Designing a minibinder against LppU

How does a small protein hold on to a surface made of strands and loops? The chosen site on LppU, a lipoprotein from Mycobacteroides, mixes greasy side chains with polar ones and with backbone groups that can form hydrogen bonds. A binder must cover the nonpolar parts while replacing the water it takes from the polar ones.

The target sequence is: MKITGKSKDAALALTDCNAPDTTHRIIQRVATPNECVRDADRRYYRNTAAGEWTACLDIYWNINDCLSVTNEGTHRVACNDSAAPIRIRATKLVLGVANAQMCPVGYPHPVRQYTICTEAQGWQ

The starting binder, 73 residues long, is: NYDFKSYKSLLKAIILAIGMPESVLKSAKLFLLDEDENKYRVEVEFKSGKKLAVTVQVFKNGIVRFLSHEKLN

This is the structural model for those sequences.
């Protein structure tokens, strides 16, 4: 389940789970990037004729699904796709404080107090 | 909190966390990208001759967040 709020307070998004290329969820909609909760994974800023706005984003992890994260974007990939040199699988959600023995690689969210634990599926 | 005593110790911890077996690595280098955010670049050369760069963020609790990768050859 994802959480998107309306307005500036909290975000719960039920995105189309059938969309195979969905990689992020909007957790807040604010005017400027500095208004995002500090542990948001990414910020998408627009300055249009209607004014400034920012989407505050988390990576949309599905347990056991793999993502390839690059400077140019985040893509769903098969966990065994050897053409992607690094494939990151979400393994579990830990509420509260996590540590490196539980999650050597992961996405900590210290303000919202949860961590997505991950495991690299390949190397080279 | 997680303090590393040396550059080599941090590099080894990152390689272990991201799951690269040392048996397939020819060499690795660690570069500091952002001291305030604890962001690092790790450039590896595999024994196969392939080269890869990985960008990570290291949290005080020792968790490594993967940020990006880039083929170098």
């Amino acid at each position: 389940m994802k959480i998107t709020g309306k307005s500036k307070d909290a975000a719960l998004a039920l995105t189309d789970c059938n969309a195979p290329d969905t990689t992020h969820r909007i957790i807040q909609r604010v005017a400027t990037p500095n208004e995002c909760v500090r542990d948001a994974d990414r910020r998408y800023y627009r300055n249009t004729a209607a004014g400034e706005w920012t989407a505050c984003l988390d990576i949309y992890w599905n347990i056991n699904d793999c993502l390839s994260v690059t400077n140019e974007g985040t893509h769903r990939v098969a966990c065994n796709d050897s053409a992607a040199p690094i494939r990151i699988r979400a393994t579990k959600l830990v509420l509260g404080v996590a540590n490196a023995q539980m999650c050597p690689v992961g996405y900590p969210h210290p303000v919202r107090q949860y961590t997505i634990c991950t495991e690299a599926q390949g190397w080279q | 909190n997680y303090d590393f005593k040396s550059y080599k110790s941090l590099l080894k911890a990152i390689i272990l966390a991201i799951g690269m077996p040392e048996s397939v690595l020819k060499s690795a280098k660690l570069f500091l990208l952002d001291e305030d955010e604890n962001k690092y670049r790790v450039e590896v050369e595999f024994k196969s001759g392939k080269k890869l760069a990985v960008t990570v963020q290291v949290f005080k609790n020792g968790i490594v967040r993967f940020l990006s990768h880039e083929k170098l050859n």

All structures and outcomes here come from computer prediction, not measurement, and real binding may differ. Each step alters the incumbent, the best design so far, and is compared with it.

What happens with isoleucine in place of the binder's Met20? Predicted affinity is essentially unchanged. Both side chains rest against the target's Trp123 from a binder loop, so either nonpolar shape seems to serve. The starting design remains the incumbent.

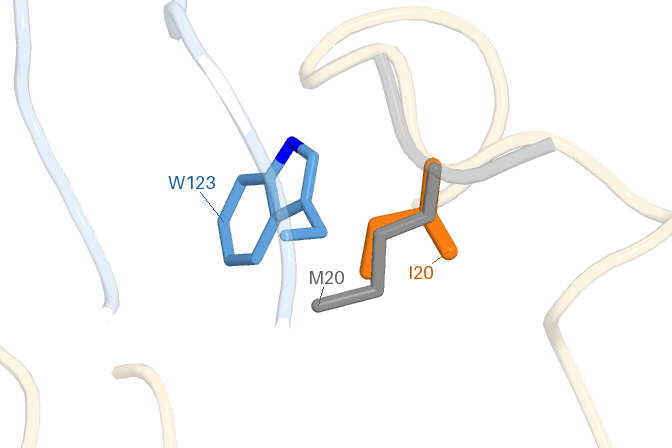
Isoleucine replaces binder Met20 beside target Trp123, with the old side chain gray, the new one orange and target residues blue. Here and below, any dashes link polar atoms that lie close in one sampled model; the text goes by what most predictions agree on, which may be fewer bonds.

What about aspartate in place of the binder's Ile63, together with alanine in place of His69? The pair is predicted to diminish binding sharply and is dropped. Both sit on the binder's fourth strand. Ile63 lay among the target's Ala98, Asn99, Cys103, Gly106 and Pro108, while His69 hydrogen-bonded to the backbone of target Val69 and touched Thr70 and Ile86. The variant has no reliable placement on the target. Burying a charge at position 63 could be costly, but the two effects cannot be separated.

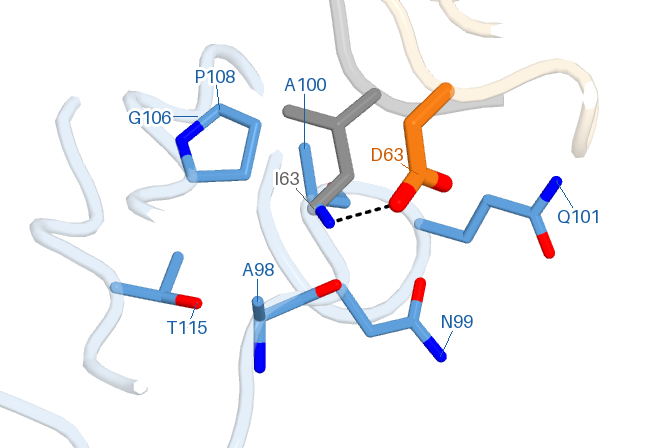
Aspartate replaces binder Ile63 near target Ala98, Asn99, Gly106 and Pro108.

How does the binder take isoleucine in place of Ala17 and methionine in place of His69? Predicted affinity is lower, and neither is kept. Position 17, on the first helix, trades the target's Pro104 for Val105. Methionine still reaches target Ile86, but loses histidine's hydrogen bond and its contact with Thr70. Either substitution could be responsible.

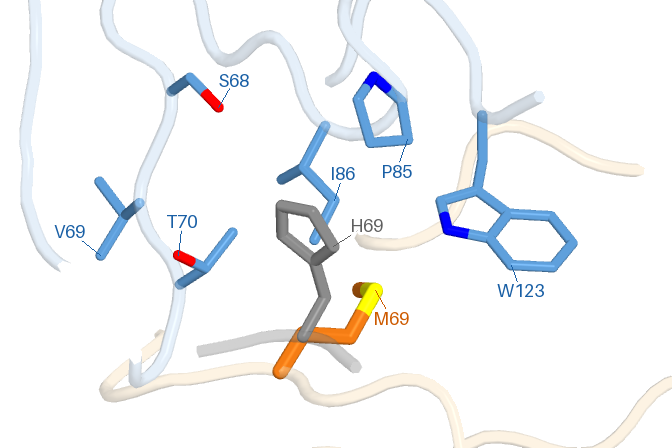
Methionine replaces binder His69 near target Val69, Thr70 and Ile86.

And methionine alone in place of the binder's Ile63? This is predicted to destabilize the complex, so isoleucine stays. Methionine gives up the target's Asn99 and reaches Val105 and Thr115. Touching more residues need not mean fitting better: branched isoleucine favors strands and has less flexibility to lose on binding.

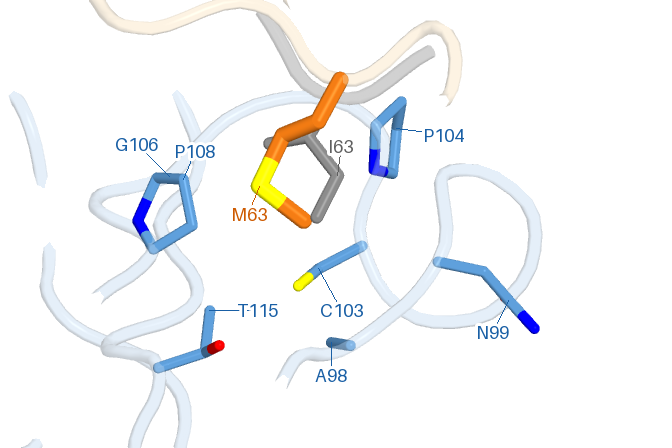
Methionine replaces binder Ile63 among target Ala98, Cys103, Pro108 and Thr115.

What follows from glutamate in place of the binder's Asp3 and serine in place of Ile63? Predicted affinity is far lower, and the incumbent stands. No dependable binding arrangement emerges. Asp3, in a loop, had no lasting contact with the target, so suspicion falls on small, polar serine leaving the hollow around Ile63 unfilled, though this step does not isolate it.

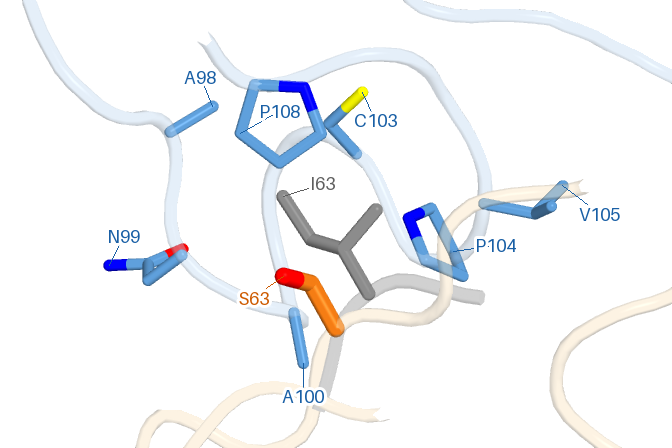
Serine replaces binder Ile63 near target Ala98, Cys103 and Pro108.

Further along that strand, what does histidine do in place of the binder's Arg65? It is predicted to diminish binding greatly and is set aside. Arginine formed a salt bridge with the target's Asp41 and lay against Tyr107. With histidine, which is shorter and mostly uncharged, the binder's position becomes uncertain. Charge is one possible explanation, shape another.

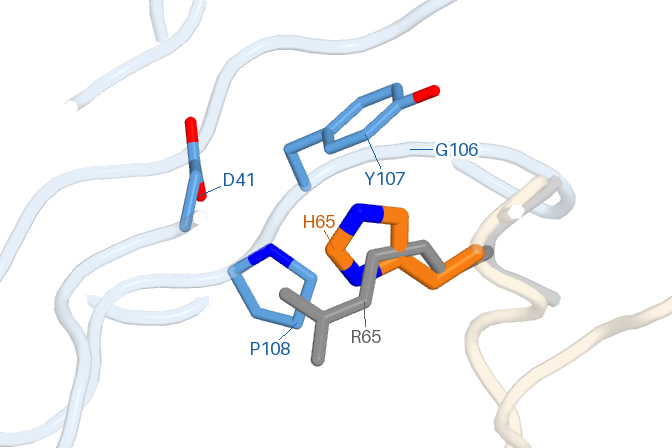
Histidine replaces binder Arg65 near target Asp41 and Tyr107.

What, then, of threonine in place of the binder's Arg65? Predicted binding stays about level, and the incumbent keeps arginine. Threonine loses the salt bridge, still touches the target's Tyr107 and hydrogen-bonds to the backbone of Gly106. So the charge appears dispensable, and histidine's trouble may lie in its rigid ring.

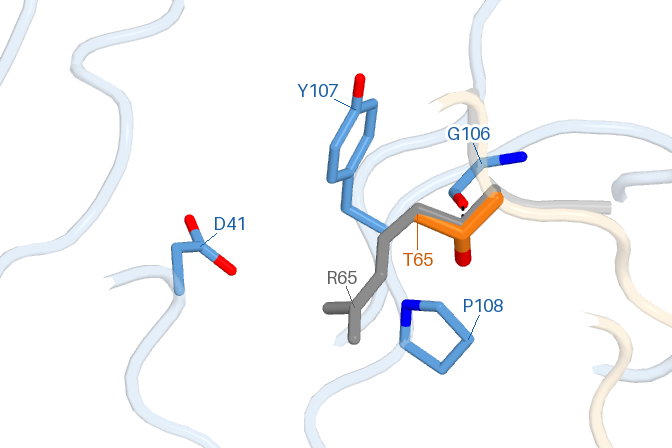
Threonine replaces binder Arg65 near target Asp41, Gly106 and Tyr107.

How does glutamine fare in place of the binder's Ile63? It is predicted to destabilize the complex severely and is discarded. The model no longer settles on a placement. Glutamine is close to methionine in size, so its poorer showing suggests that the hollow between the target's Ala98 and Pro108 is a bad home for a polar amide.

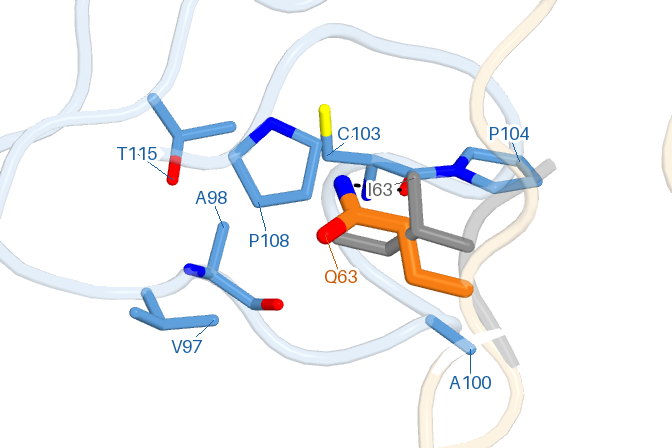
Glutamine replaces binder Ile63 near target Ala98, Cys103 and Pro108.

On the binder's second strand, what comes of leucine in place of Phe46? Predicted affinity is higher, and this design becomes the incumbent. Leucine keeps contact with the target's Trp123 and lets go of Gln124, while binder Ile63 now also touches target Val105. A smaller nonpolar side chain may let the surfaces settle together more comfortably.

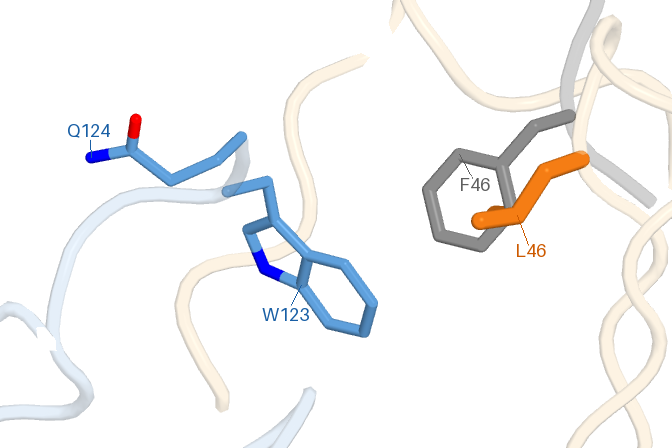
Leucine replaces binder Phe46 beside target Trp123 and Gln124.

What if the binder carries arginine in place of Phe59 and methionine in place of Ile63? Together they are predicted to diminish binding drastically, and both are dropped. Phe59, on the third strand, shared the target's Pro108 with Ile63, and the variant cannot be placed with confidence. Methionine alone did less harm in the starting design, which hints that exchanging a ring against proline for a charged chain adds to the damage.

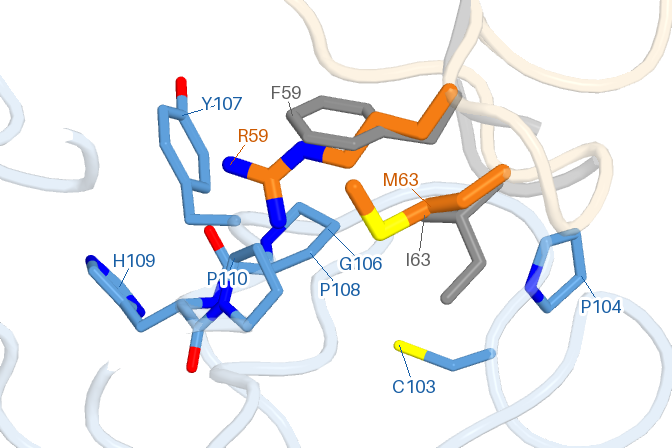
Arginine and methionine replace binder Phe59 and Ile63 near target Gly106, Tyr107 and Pro108, with the variant laid onto the earlier design's pose.

What is the effect of isoleucine in place of the binder's Met20, now with serine in place of Asn61? The pair is predicted to boost binding, and both enter the incumbent. Ile20 stays against the target's Trp123. Serine, in a loop, loses asparagine's hydrogen bond to the backbone of target Ala98 and only grazes that region. Elsewhere, binder Lys50 gains a hydrogen bond to the backbone of target Gly122, binder Leu46 reaches Gln124, and binder Leu52 moves from Pro85 to Ile86, while binder Phe66 leaves Val69. Isoleucine alone was neutral earlier, which points toward serine or the combination, perhaps through a small shift in seating.

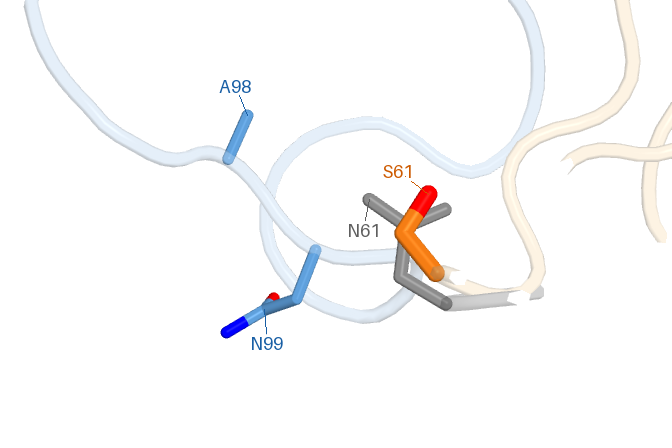
Serine replaces binder Asn61 near target Ala98 and Asn99.

What do phenylalanine in place of the binder's Gly19 and glutamine in place of Glu70 bring? Predicted affinity is lower, so neither is retained. Glycine, in a loop, only brushed the target's Trp123, whereas phenylalanine spreads over Ala120, Gln121 and Gly122. Position 70 keeps its hydrogen bond to target Asn71. However, binder Ile18 and Pro21 lose their packing with Trp123, and binder Ala17 leaves Pro104. The new ring may displace its neighbors, though it is not tested alone.

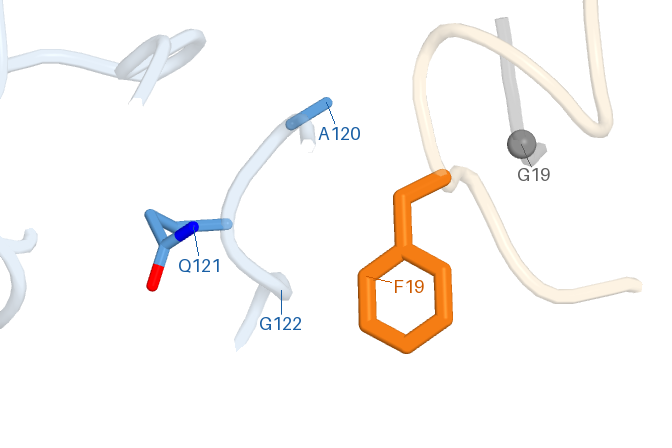
Phenylalanine replaces binder Gly19 near target Ala120, Gln121 and Gly122.

How does alanine on its own do in place of the binder's His69? It is predicted to destabilize the complex, and histidine stays. Alanine still touches the target's Ile86, but the hydrogen bonds to the backbone of Val69 give way to a backbone pairing with Asn71. Binder Pro21 and Leu46 also lose target Trp123. Histidine plausibly helps hold this end of the strand in position.

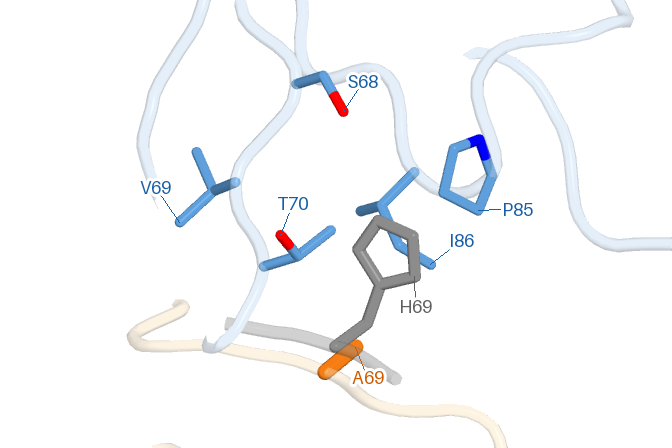
Alanine replaces binder His69 near target Val69, Thr70 and Ile86.

What about aspartate in place of the binder's Phe66? Predicted affinity falls steeply, and the substitution is rejected. Phenylalanine, on the fourth strand, lay against the target's Ile86, Ile88 and Trp123, with a backbone hydrogen bond to Tyr107. The variant finds no convincing placement. A short, charged side chain would cover little of this greasy patch and pay heavily to shed its water.

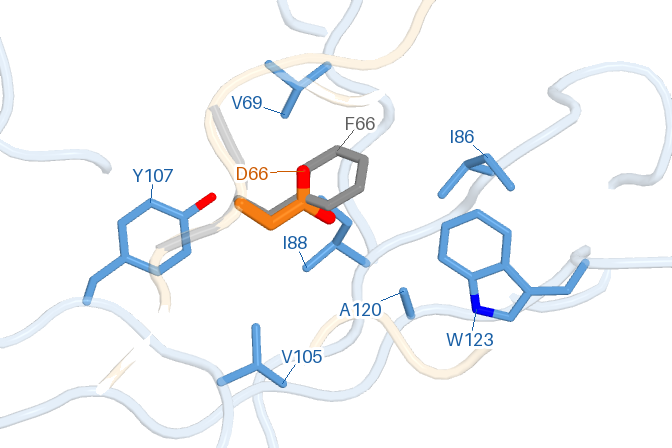
Aspartate replaces binder Phe66 near target Ile86, Ile88, Tyr107 and Trp123, with the variant laid onto the earlier design's pose.

Returning to the binder's Arg65, what does tyrosine do in its place? It is predicted to diminish binding greatly and is not kept. Tyrosine preserves the contact with the target's Tyr107, adds Pro108 and hydrogen-bonds to Asp41, yet neighboring binder Phe66 loses target Trp123. Those contacts hardly explain so large a loss. Taken with histidine, the result suggests that rings suit this position poorly.

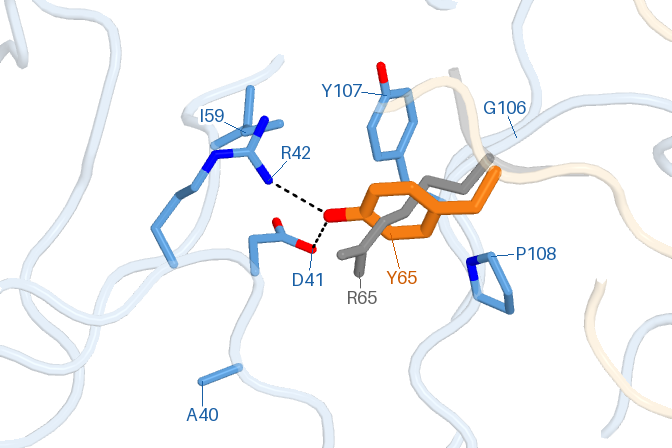
Tyrosine replaces binder Arg65 near target Asp41, Tyr107 and Pro108.

And phenylalanine in place of the binder's Ile63? Predicted affinity is much lower, and the incumbent holds. The ring leaves the target's Asn99 and reaches Pro104 and Thr115, while binder Phe66 again loses Trp123. Being nonpolar is apparently not enough here, and the extra bulk may nudge the strand out of its seat.

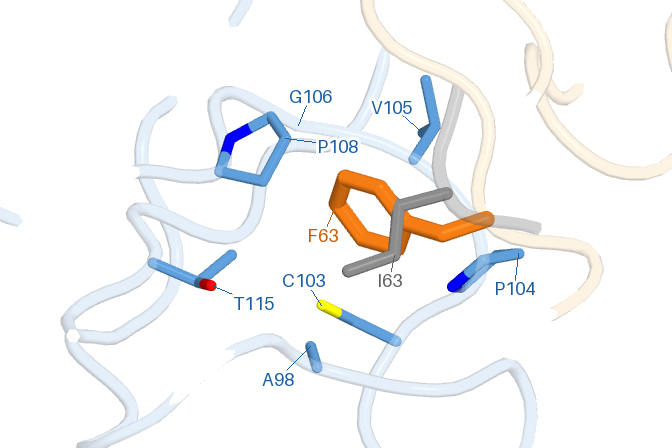
Phenylalanine replaces binder Ile63 among target Ala98, Pro104, Pro108 and Thr115.

What results from phenylalanine in place of the binder's Leu46, with serine in place of Ile63? The combination is predicted to destabilize the complex badly and is dropped. Phenylalanine keeps the target's Trp123 but loses Gln124. Serine offers a hydrogen bond to the backbone of target Cys103 in exchange for all of isoleucine's packing. Both probably contribute, since one reverses an earlier gain and the other leaves the hollow largely empty.

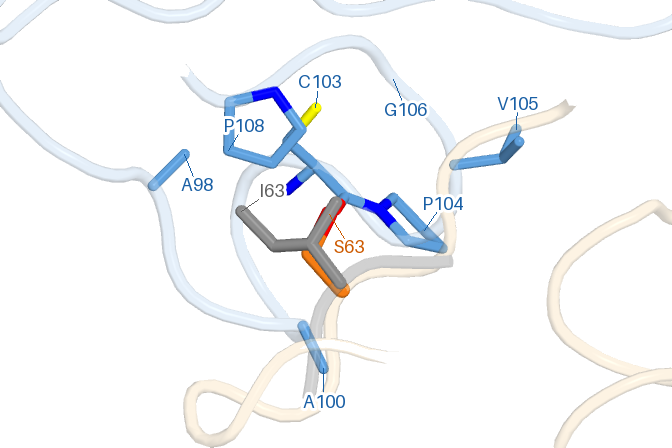
Serine replaces binder Ile63 near target Ala98, Cys103 and Pro108.

On the binder's first helix, what does leucine do in place of Ile18? It is predicted to boost binding, and this design becomes the incumbent. Both residues touch the target's Trp123 and hydrogen-bond to it through their backbone. Binder Ser48 gains a hydrogen bond to the backbone of target Gln124, binder His69 reaches Pro85, and binder Phe66 regains Val69, though it and binder Pro21 lose Trp123. Leucine suits helices better than isoleucine does, and its shape may also fit the tryptophan better.

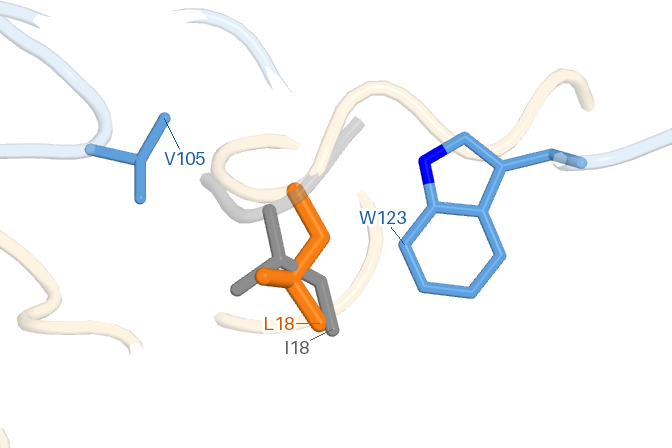
Leucine replaces binder Ile18 near target Val105 and Trp123.

What happens with tyrosine in place of the binder's Leu18? Predicted affinity is far lower, so leucine stays. The backbone hydrogen bond to the target's Trp123 survives, but the side chain no longer lies against it. Binder Val24 also loses Trp123, and binder Ser48 and Lys50 lose their hydrogen bonds to the backbone of target Gln124 and Gly122. The larger, more polar ring seems to disturb the whole group around the tryptophan.

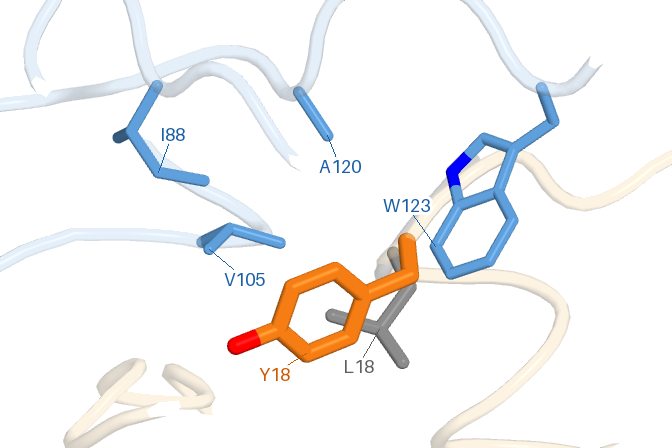
Tyrosine replaces binder Leu18 near target Ile88, Val105 and Trp123.

The best design overall has leucine in place of Ile18, isoleucine in place of Met20, leucine in place of Phe46 and serine in place of Asn61. Its predicted affinity is far higher than the starting design's, and its interface is modelled with confidence.

Its sequence is: NYDFKSYKSLLKAIILALGIPESVLKSAKLFLLDEDENKYRVEVELKSGKKLAVTVQVFKSGIVRFLSHEKLN

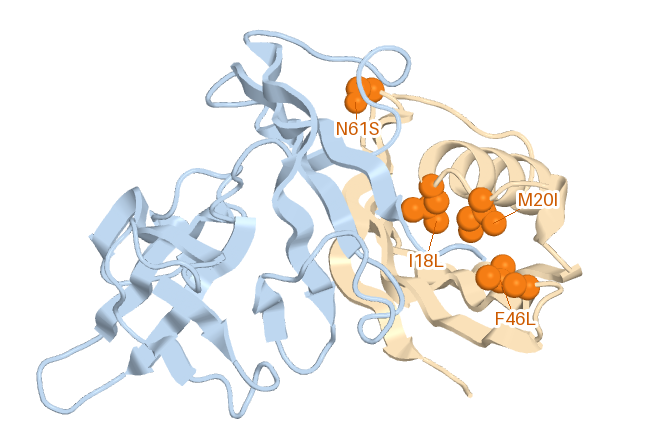
The whole final complex, with the target pale blue, the binder pale orange and the side chains that differ from the start shown as orange spheres.

So what does this target want from a binder? The predictions favor a strand whose backbone hydrogen-bonds to the target's Pro104, Gly106 and Tyr107, with well-fitted side chains along it. Binder position 63 prefers isoleucine for the hollow between target Ala98 and Pro108, and every polar, longer or bulkier replacement tried fares worse. Binder position 66 favors phenylalanine over a charge against target Val69, Ile86 and Ile88, and Phe59 is probably worth keeping on target Pro108. Binder position 65 accepts arginine or threonine beside target Tyr107, and position 69 does best with histidine, which hydrogen-bonds to the target's backbone.

Around the target's Trp123, the predictions favor medium-sized aliphatic side chains: leucine at binder positions 18 and 46, and isoleucine or methionine at 20, with binder Ser48 and Lys50 bonding to the nearby target backbone. Binder position 61 can do without its hydrogen bond. They disfavor polar or charged groups in the nonpolar patches, and aromatic rings at binder positions 18, 46, 63 and 65, even when a ring touches more of the target.